User: The target is a MarR transcriptional repressor from Alphaproteobacteria, possibly just one domain of it, and the binder is a 74-residue minibinder.

Target: MPVASSKSVSESGIASLLEHLSRMIHSEGHTAGLYPAQWTALRYFARADQPSRTTAELSRFQGMRIGPVARTVRTLVEKGYLERRPNPRSKRADFLEVTPDGRALLEDDPLNNLASLLEQIPADEKRTFAEVLERIILLMFQTGEGLIVDEQDDSAKRRRPQPERRAS

Starting design: GAEELNGASSNEIIDFLISMSPEEFLEFLIDIIDNGIELNDKVHRYILAKIRLKILLVGSKEFWSALRKVKAMR

Predicted structure:
């Protein structure tokens, strides 16, 4: 029996389905000796624009504090999946580039299985779903529940050198 | 477009950002750039977050190309 209006039952159900999907994705995220956070970081650097290929930008993307993110990056470098490259805009914030070993590992990314399943879904439905997912993420960002936006933390203000300048 | 920013509070702008279609967002960005509209830090962070999500979905080259195409058509 419906609990409320035609849409209220579906909100609670959708939230439950998202949580269930997240658990299914996480159960596959320990492949090849990487934890989910390490997989997420490797995927990020494989797709990000070069200016965004820094530890600081990954921290902002994930909504996580820089410390844990820096440890994840360090581990991927130690394992040979990322390498540091000089950042001409900042002497202190190297770019992170995916190595050939990292690219080979991404061919076995467990998320690829989910992406392949999505090929079975009509393009218009995927477009709508992607837009809804994006909106959900931004709404959670607005409440602070799903993401941590940290660039304006008092601890970061004027206590670190500027990573780069927007010189011409 | 730009008329929606006229007199809008930061919360109203953020609500628009969350609800915008992909096409509306590109036009919004062009309006900001073309009119030199200054936005407070909170609104700016939402714009950056939305850009990063779009780049995750379609790729950086594709996103910036789409933005340039919309600008050229105006």
């Amino acid at each position: 029996m419906p609990v409320a209006s035609s849409k209220s039952v579906s909100e609670s159900g959708i939230a439950s389905l998202l949580e269930h999907l997240s658990r299914m994705i996480h159960s596959e995220g320990h492949t090849a000796g990487l934890y989910p956070a390490q997989w997420t970081a490797l995927r990020y650097f494989a797709r990000a624009d070069q200016p965004s290929r820094t530890t600081a930008e990954l921290s902002r993307f994930q909504g996580m504090r820089i410390g844990p993110v820096a440890r994840t990056v360090r581990t991927l470098v130690e394992k040979g999946y990322l390498e540091r490259r000089p950042n001409p805009r900042s002497k202190r914030a190297d770019f992170l580039e995916v190595t050939p070993d990292g690219r080979a590992l991404l061919e076995d990314d467990p998320l690829n299985n989910l992406a392949s399943l999505l090929e079975q879904i009509p393009a218009d439905e995927k477009r709508t779903f992607a837009e809804v997912l994006e909106r959900i993420i931004l709404l959670m960002f607005q409440t602070g529940e799903g993401l941590i936006v940290d660039e304006q933390d008092d601890s970061a203000k004027r206590r670190r050198p500027q990573p780069e300048r927007r010189a011409s | 477009g730009a008329e929606e920013l006229n007199g809008a509070s930061s919360n109203e702008i953020i609500d628009f950002l969350i609800s915008m279609s992909p096409e509306e967002f590109l036009e919004f960005l062009i309006d900001i750039i073309d009119n030199g509209i200054e936005l407070n830090d909170k609104v700016h962070r939402y714009i950056l977050a939305k850009i990063r999500l779009k780049i995750l979905l379609v790729g950086s080259k594709e996103f910036w190309s789409a933005l340039r195409k919309v600008k050229a058509m105006r």

How does this design sit on the target?

Advisor: Every structure and binding outcome here comes from computation, not from experiment. The binder's fourth helix lies along a target helix, with Leu53 against the target's Glu134, Ile137 and Leu138, and Tyr46 against Phe141 and Gln142. Binder Lys50 and Lys54 form salt bridges with Glu134, while Ile18, on the second helix, rests on Arg135, Leu138 and Leu139. On the fifth helix, Trp64 hydrogen-bonds to the target's Asp49.

User: Binder Lys71, in the fifth helix, has no steady target contact. What does Lys71 to Glu do?

Advisor: The predicted effect is positive. Glu71 forms a salt bridge with the target's Arg60, although it also lies near the like-charged Glu57. The pose shifts, bringing binder Ile55 and Leu56 onto Phe61 and taking Ile18 off Leu138 and Leu139. Removing a positive charge near Arg60 may help. This mutant becomes the best design so far.

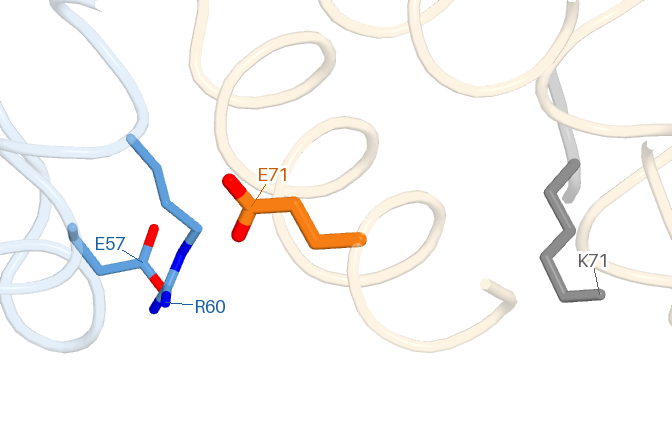
Lys71 to Glu beside target Glu57 and Arg60, with the old binder laid onto the new pose, the old side chain gray, the new one orange and target residues blue. Dashes in these pictures mark polar contacts in a single prediction; a bond that most other predictions lack is treated as absent in the text.

User: Binder Arg68 makes a salt bridge with Asp49, leans on Pro51 and hydrogen-bonds to Ser52. What about Arg68 to Asn?

Advisor: Predicted binding is about the same as for the best design so far. Asn68 keeps only the bond to Ser52, which suggests the salt bridge is dispensable. Arg68 stays.

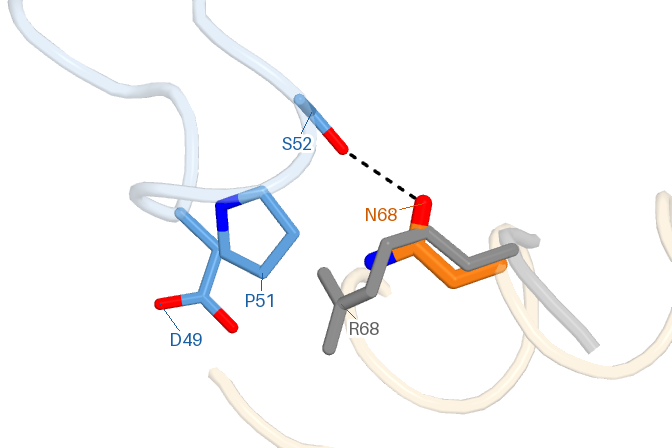
Arg68 to Asn, with target Asp49, Pro51 and Ser52.

User: And Leu53 to Tyr, where the binder's leucine nestles against Glu134, Ile137 and Leu138?

Advisor: That is predicted to weaken binding. Tyr53 touches Ile137 and Leu138 but loses Glu134, which binder Leu57 now reaches. The rigid ring probably fits this spot less well, so leucine remains.

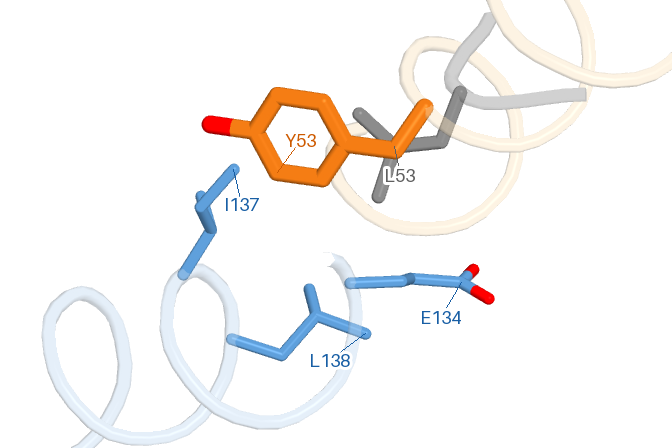
Leu53 to Tyr, with target Glu134, Ile137 and Leu138.

User: One helical turn along, binder Leu57 rests on Ala130. How does Leu57 to Ile fare?

Advisor: The predicted effect is neutral. The pose moves and Ile57 only grazes Ala130 and Glu134, so close packing here seems to matter little. The substitution is not kept.

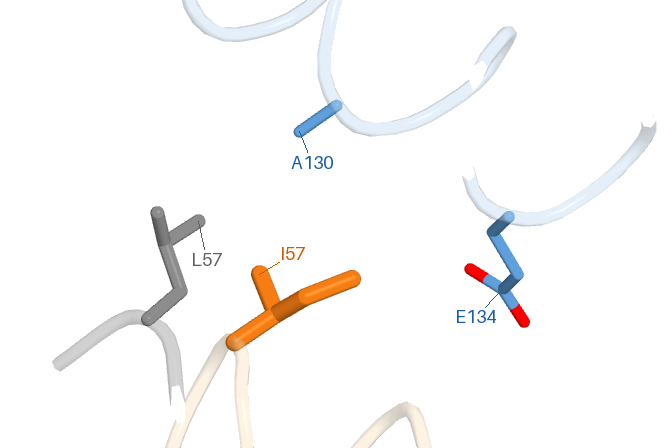
Leu57 to Ile, with target Ala130 and Glu134.

User: Binder Glu71 pairs with Arg60 and sits near Glu57. What happens with Glu71 to Asp?

Advisor: There is no real change in predicted binding. Despite a shift in pose, Asp71 has the same salt bridge and the same like-charged neighbor. Either length of acid apparently serves, and Glu71 stays.

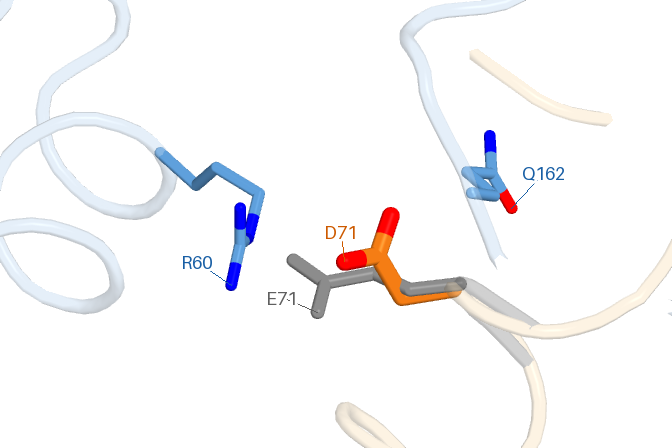
Glu71 to Asp, with target Arg60 and Gln162 and the old binder laid onto the new pose.

User: What if binder Leu53, against Glu134, Ile137 and Leu138, goes to Ile?

Advisor: The mutant is predicted to bind about as well as the best design so far. Ile53 touches the same residues, though neighboring Lys54 stops packing against Glu134. An aliphatic side chain of equal size seems to fit, but leucine is retained.

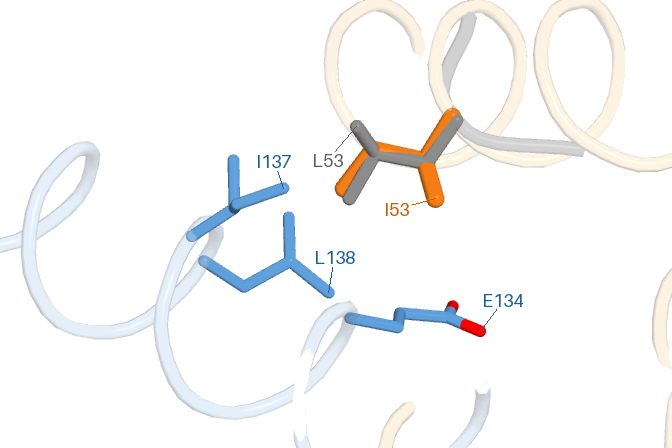
Leu53 to Ile, with target Glu134, Ile137 and Leu138.

User: Binder Lys42, in the fourth helix, makes no lasting contact with the target. What does Lys42 to Leu do?

Advisor: It is predicted to strengthen binding. Leu42 makes no lasting contact either, but the pose changes: binder Ile14 settles on Leu138 and Leu139, and Asp15 forms a salt bridge with Arg135. Meanwhile Lys50 and Lys54 lose some packing, and Glu71 loses its bridge to Arg60. The benefit is probably indirect, through better seating of the second helix, though the contacts don't show how leucine causes that. This is now the best design so far, carrying Leu42 and Glu71.

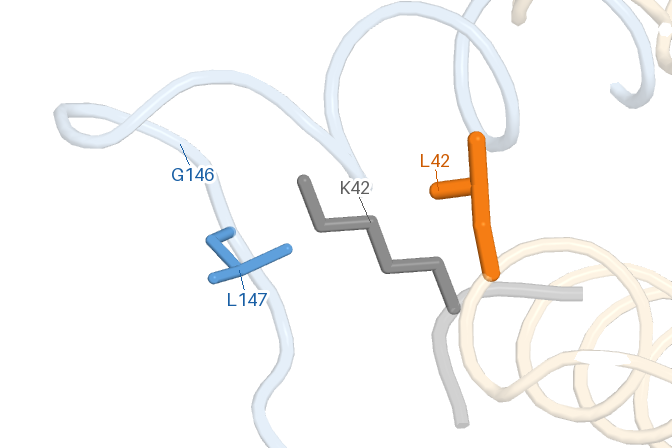
Lys42 to Leu, with target Gly146 and Leu147.

User: In that design, binder Ile18 lies against Glu134, Arg135 and Leu138. What about Ile18 to Val?

Advisor: The predicted effect is negative. Val18 has no steady hold on the target, the pose shifts, and the new Ile14 and Asp15 contacts disappear, although Glu71 regains Arg60. Isoleucine's extra carbon likely helps anchor the second helix, and Ile18 stays.

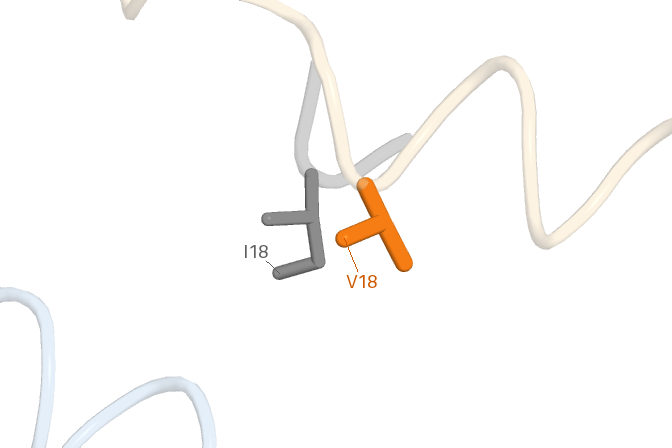
Ile18 to Val, with the old binder laid onto the new pose and no target residue close enough to draw.

User: With Leu42 present, binder Leu53 still touches Glu134, Ile137 and Leu138. How does Leu53 to Tyr fare in this setting?

Advisor: Here it is predicted to weaken binding severely. Tyr53 again keeps Ile137 and Leu138 and loses Glu134. Poor fit of the ring remains the likely cause, but the contacts don't explain the larger penalty. Leucine stays.

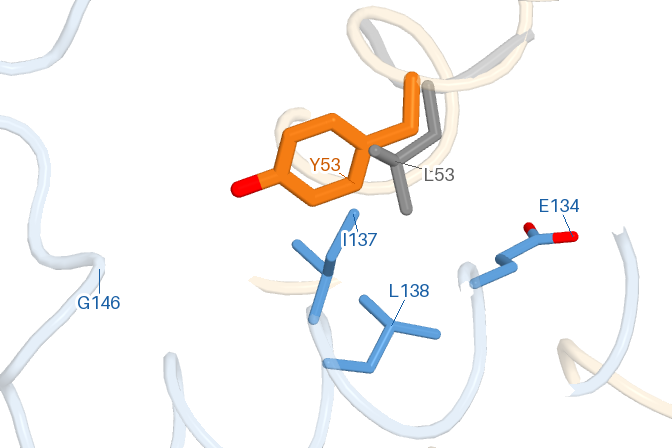
Leu53 to Tyr, with target Glu134, Ile137, Leu138 and Gly146.

User: Binder Tyr46 lies against Phe141 and Gln142. What comes of Tyr46 to Asp?

Advisor: Weaker binding is predicted, so it is dropped. Asp46 touches and hydrogen-bonds to Gln142, which binder Ser10 and Ile14 also engage, but both position 46 and Arg45 lose Phe141. The polar gains apparently cannot replace a ring against that hydrophobic side chain.

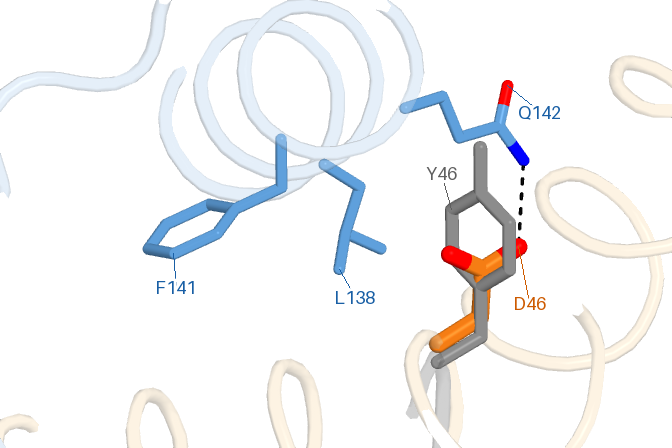
Tyr46 to Asp, with target Leu138, Phe141 and Gln142.

User: What about Leu53 to Phe, at the binder's contact with Glu134, Ile137 and Leu138?

Advisor: This has a negative predicted effect and is set aside. Phe53 keeps leucine's partners and Glu71 regains Arg60, but binder Tyr46 comes away from Gln142. Since phenylalanine has no hydroxyl, aromatic bulk is the likelier problem at this position.

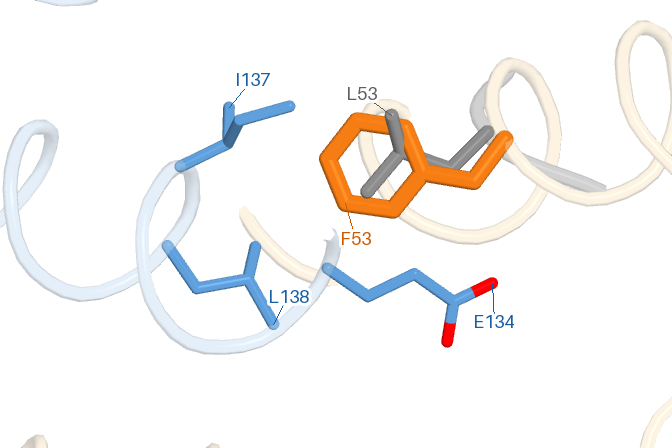
Leu53 to Phe, with target Glu134, Ile137 and Leu138.

User: And Tyr46 to Trp, where the binder's tyrosine meets Phe141 and Gln142?

Advisor: The substitution is predicted to weaken binding. Trp46 holds those contacts and adds Leu138, yet binder Arg45 loses Phe141, as it does with aspartate. The larger ring may crowd its neighbor, and Tyr46 remains.

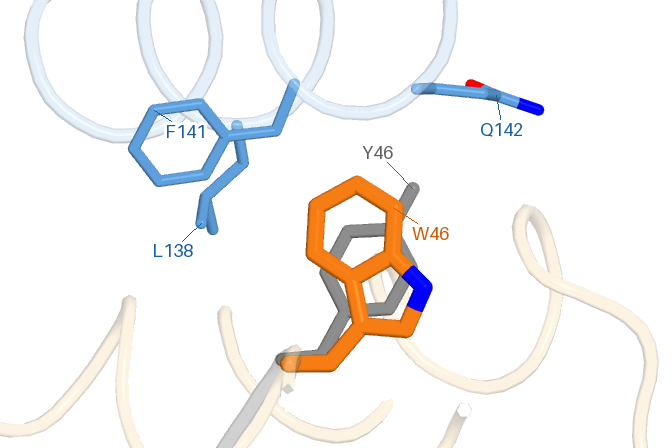
Tyr46 to Trp, with target Leu138, Phe141 and Gln142.

User: Binder Leu56, in the fourth helix, presses on Phe61. What does Leu56 to Pro do?

Advisor: Its predicted effect is negative. Pro56 leaves Phe61 and merely brushes Arg47, while binder Tyr46 loses Gln142. Proline cannot donate a backbone hydrogen bond, so it may distort the helix as well as remove a hydrophobic contact. Leu56 stays.

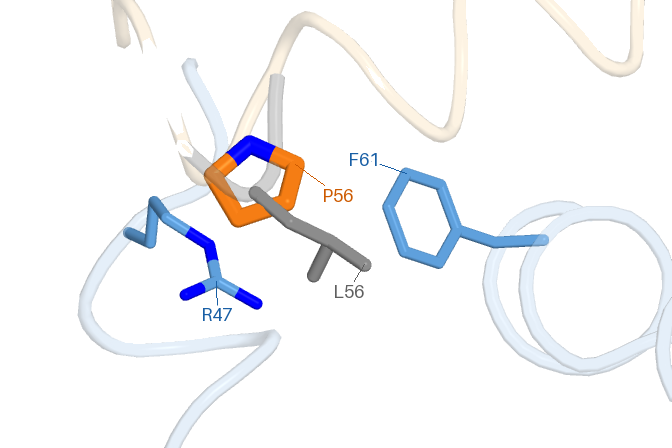
Leu56 to Pro, with target Arg47 and Phe61.

User: Binder Lys54 forms a salt bridge with Glu134. How about Lys54 to Tyr?

Advisor: Predicted binding weakens, and the mutant is discarded. Tyr54 hardly reaches Glu134, and losing the charge pair probably costs more than the returning bridge from Glu71 to Arg60 provides.

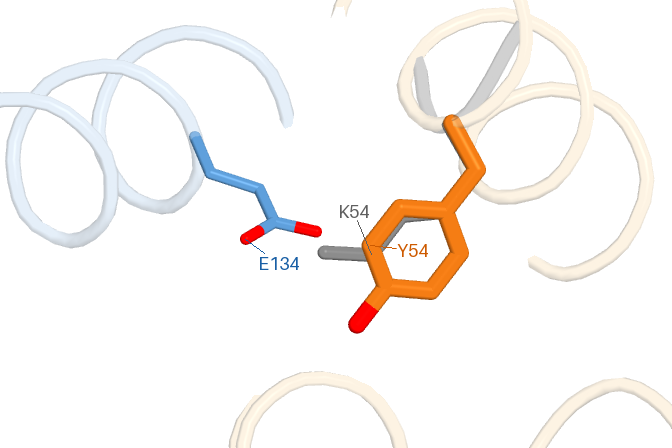
Lys54 to Tyr, with target Glu134.

User: And Lys54 to Arg, at that same salt bridge with Glu134?

Advisor: The predicted effect is negligible. Arg54 maintains the bridge, and binder Leu57 also comes against Glu134. Together with the tyrosine result, this suggests positive charge is what counts. Lysine is kept.

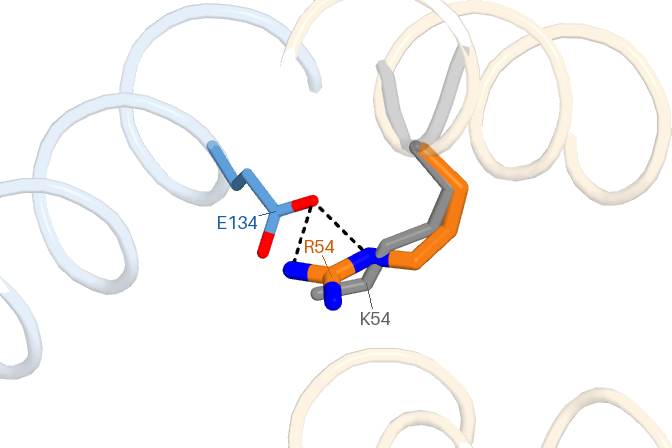
Lys54 to Arg, with target Glu134.

User: In the best design so far, binder Glu71 is near Glu57 with no bridge to Arg60. What does Glu71 to Gln do?

Advisor: It leaves predicted binding essentially unchanged. Gln71 makes only faint contact with Glu57 and Arg60. A negative charge seems unnecessary in this pose, though Glu71 stays.

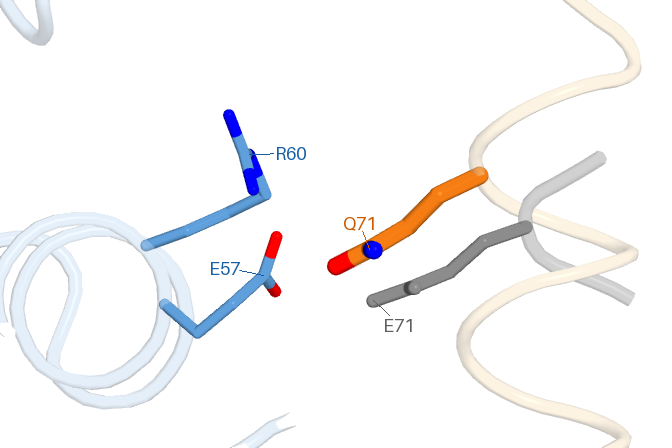
Glu71 to Gln, with target Glu57 and Arg60.

User: Binder Ile14 sits on Leu138 and Leu139. What about Ile14 to Phe?

Advisor: The predicted effect is negative, so isoleucine remains. Phe14 touches the same leucines, but binder Asp15 loses its bridge to Arg135, and Ile18 loses Glu134 and Leu138. The ring may prop the second helix away from the target.

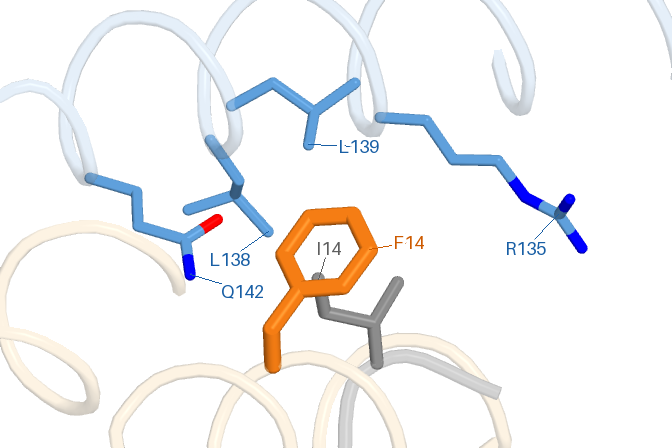
Ile14 to Phe, with target Arg135, Leu138, Leu139 and Gln142.

User: What happens if binder Glu71, close to the like-charged Glu57, goes to Ile?

Advisor: That is predicted to weaken binding greatly, and it is not kept. Ile71 finds no steady contact and the pose shifts. Binder Trp64 loses Tyr44 and Arg47, and Lys54 loses its bridge to Glu134. Since aspartate and glutamine are tolerated, a branched hydrophobic residue may suit these charged surroundings poorly or disturb the fifth helix.

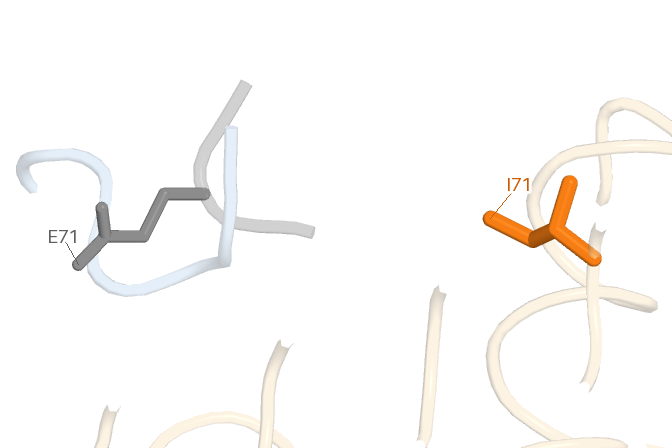
Glu71 to Ile, with the old binder laid onto the new pose and no target residue near enough to draw.

User: Which design is best overall?

Advisor: The one combining Lys71 to Glu with Lys42 to Leu. It is predicted to bind far better than the start, with a confidently modelled interface.

Final design: GAEELNGASSNEIIDFLISMSPEEFLEFLIDIIDNGIELNDLVHRYILAKIRLKILLVGSKEFWSALRKVEAMR

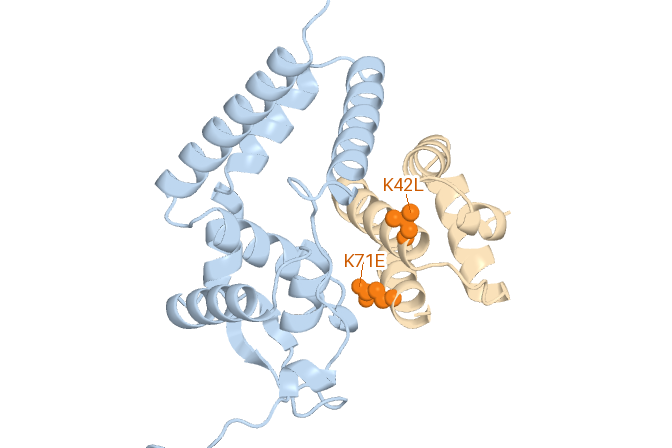
The whole final complex, with the target pale blue, the binder pale orange and the side chains that differ from the start as orange spheres.

User: So what does this target want from a binder?

Advisor: The predictions favor close aliphatic packing along the target helix from Glu134 to Gln142: isoleucine at binder positions 14 and 18, and leucine or isoleucine at 53. They favor tyrosine at 46 against Phe141, and lysine or arginine at 54 facing Glu134. The binder's Lys50 and Asp15 also pair with Glu134 and Arg135, though neither is varied.

A second patch centers on the target's Phe61, covered by binder Arg52, Ile55, Leu56, Trp64 and Leu67, with Trp64 also reaching Tyr44 and Arg47. Nearby, the predictions favor an acidic or neutral polar side chain at 71. They prefer leucine to lysine at 42, apparently for its effect on the pose, while 57 and 68 tolerate the substitutions tried.

They disfavor aromatic rings at 14, 53 and 54, shortening Ile18 to valine, aspartate or tryptophan at 46, proline at 56 and isoleucine at 71.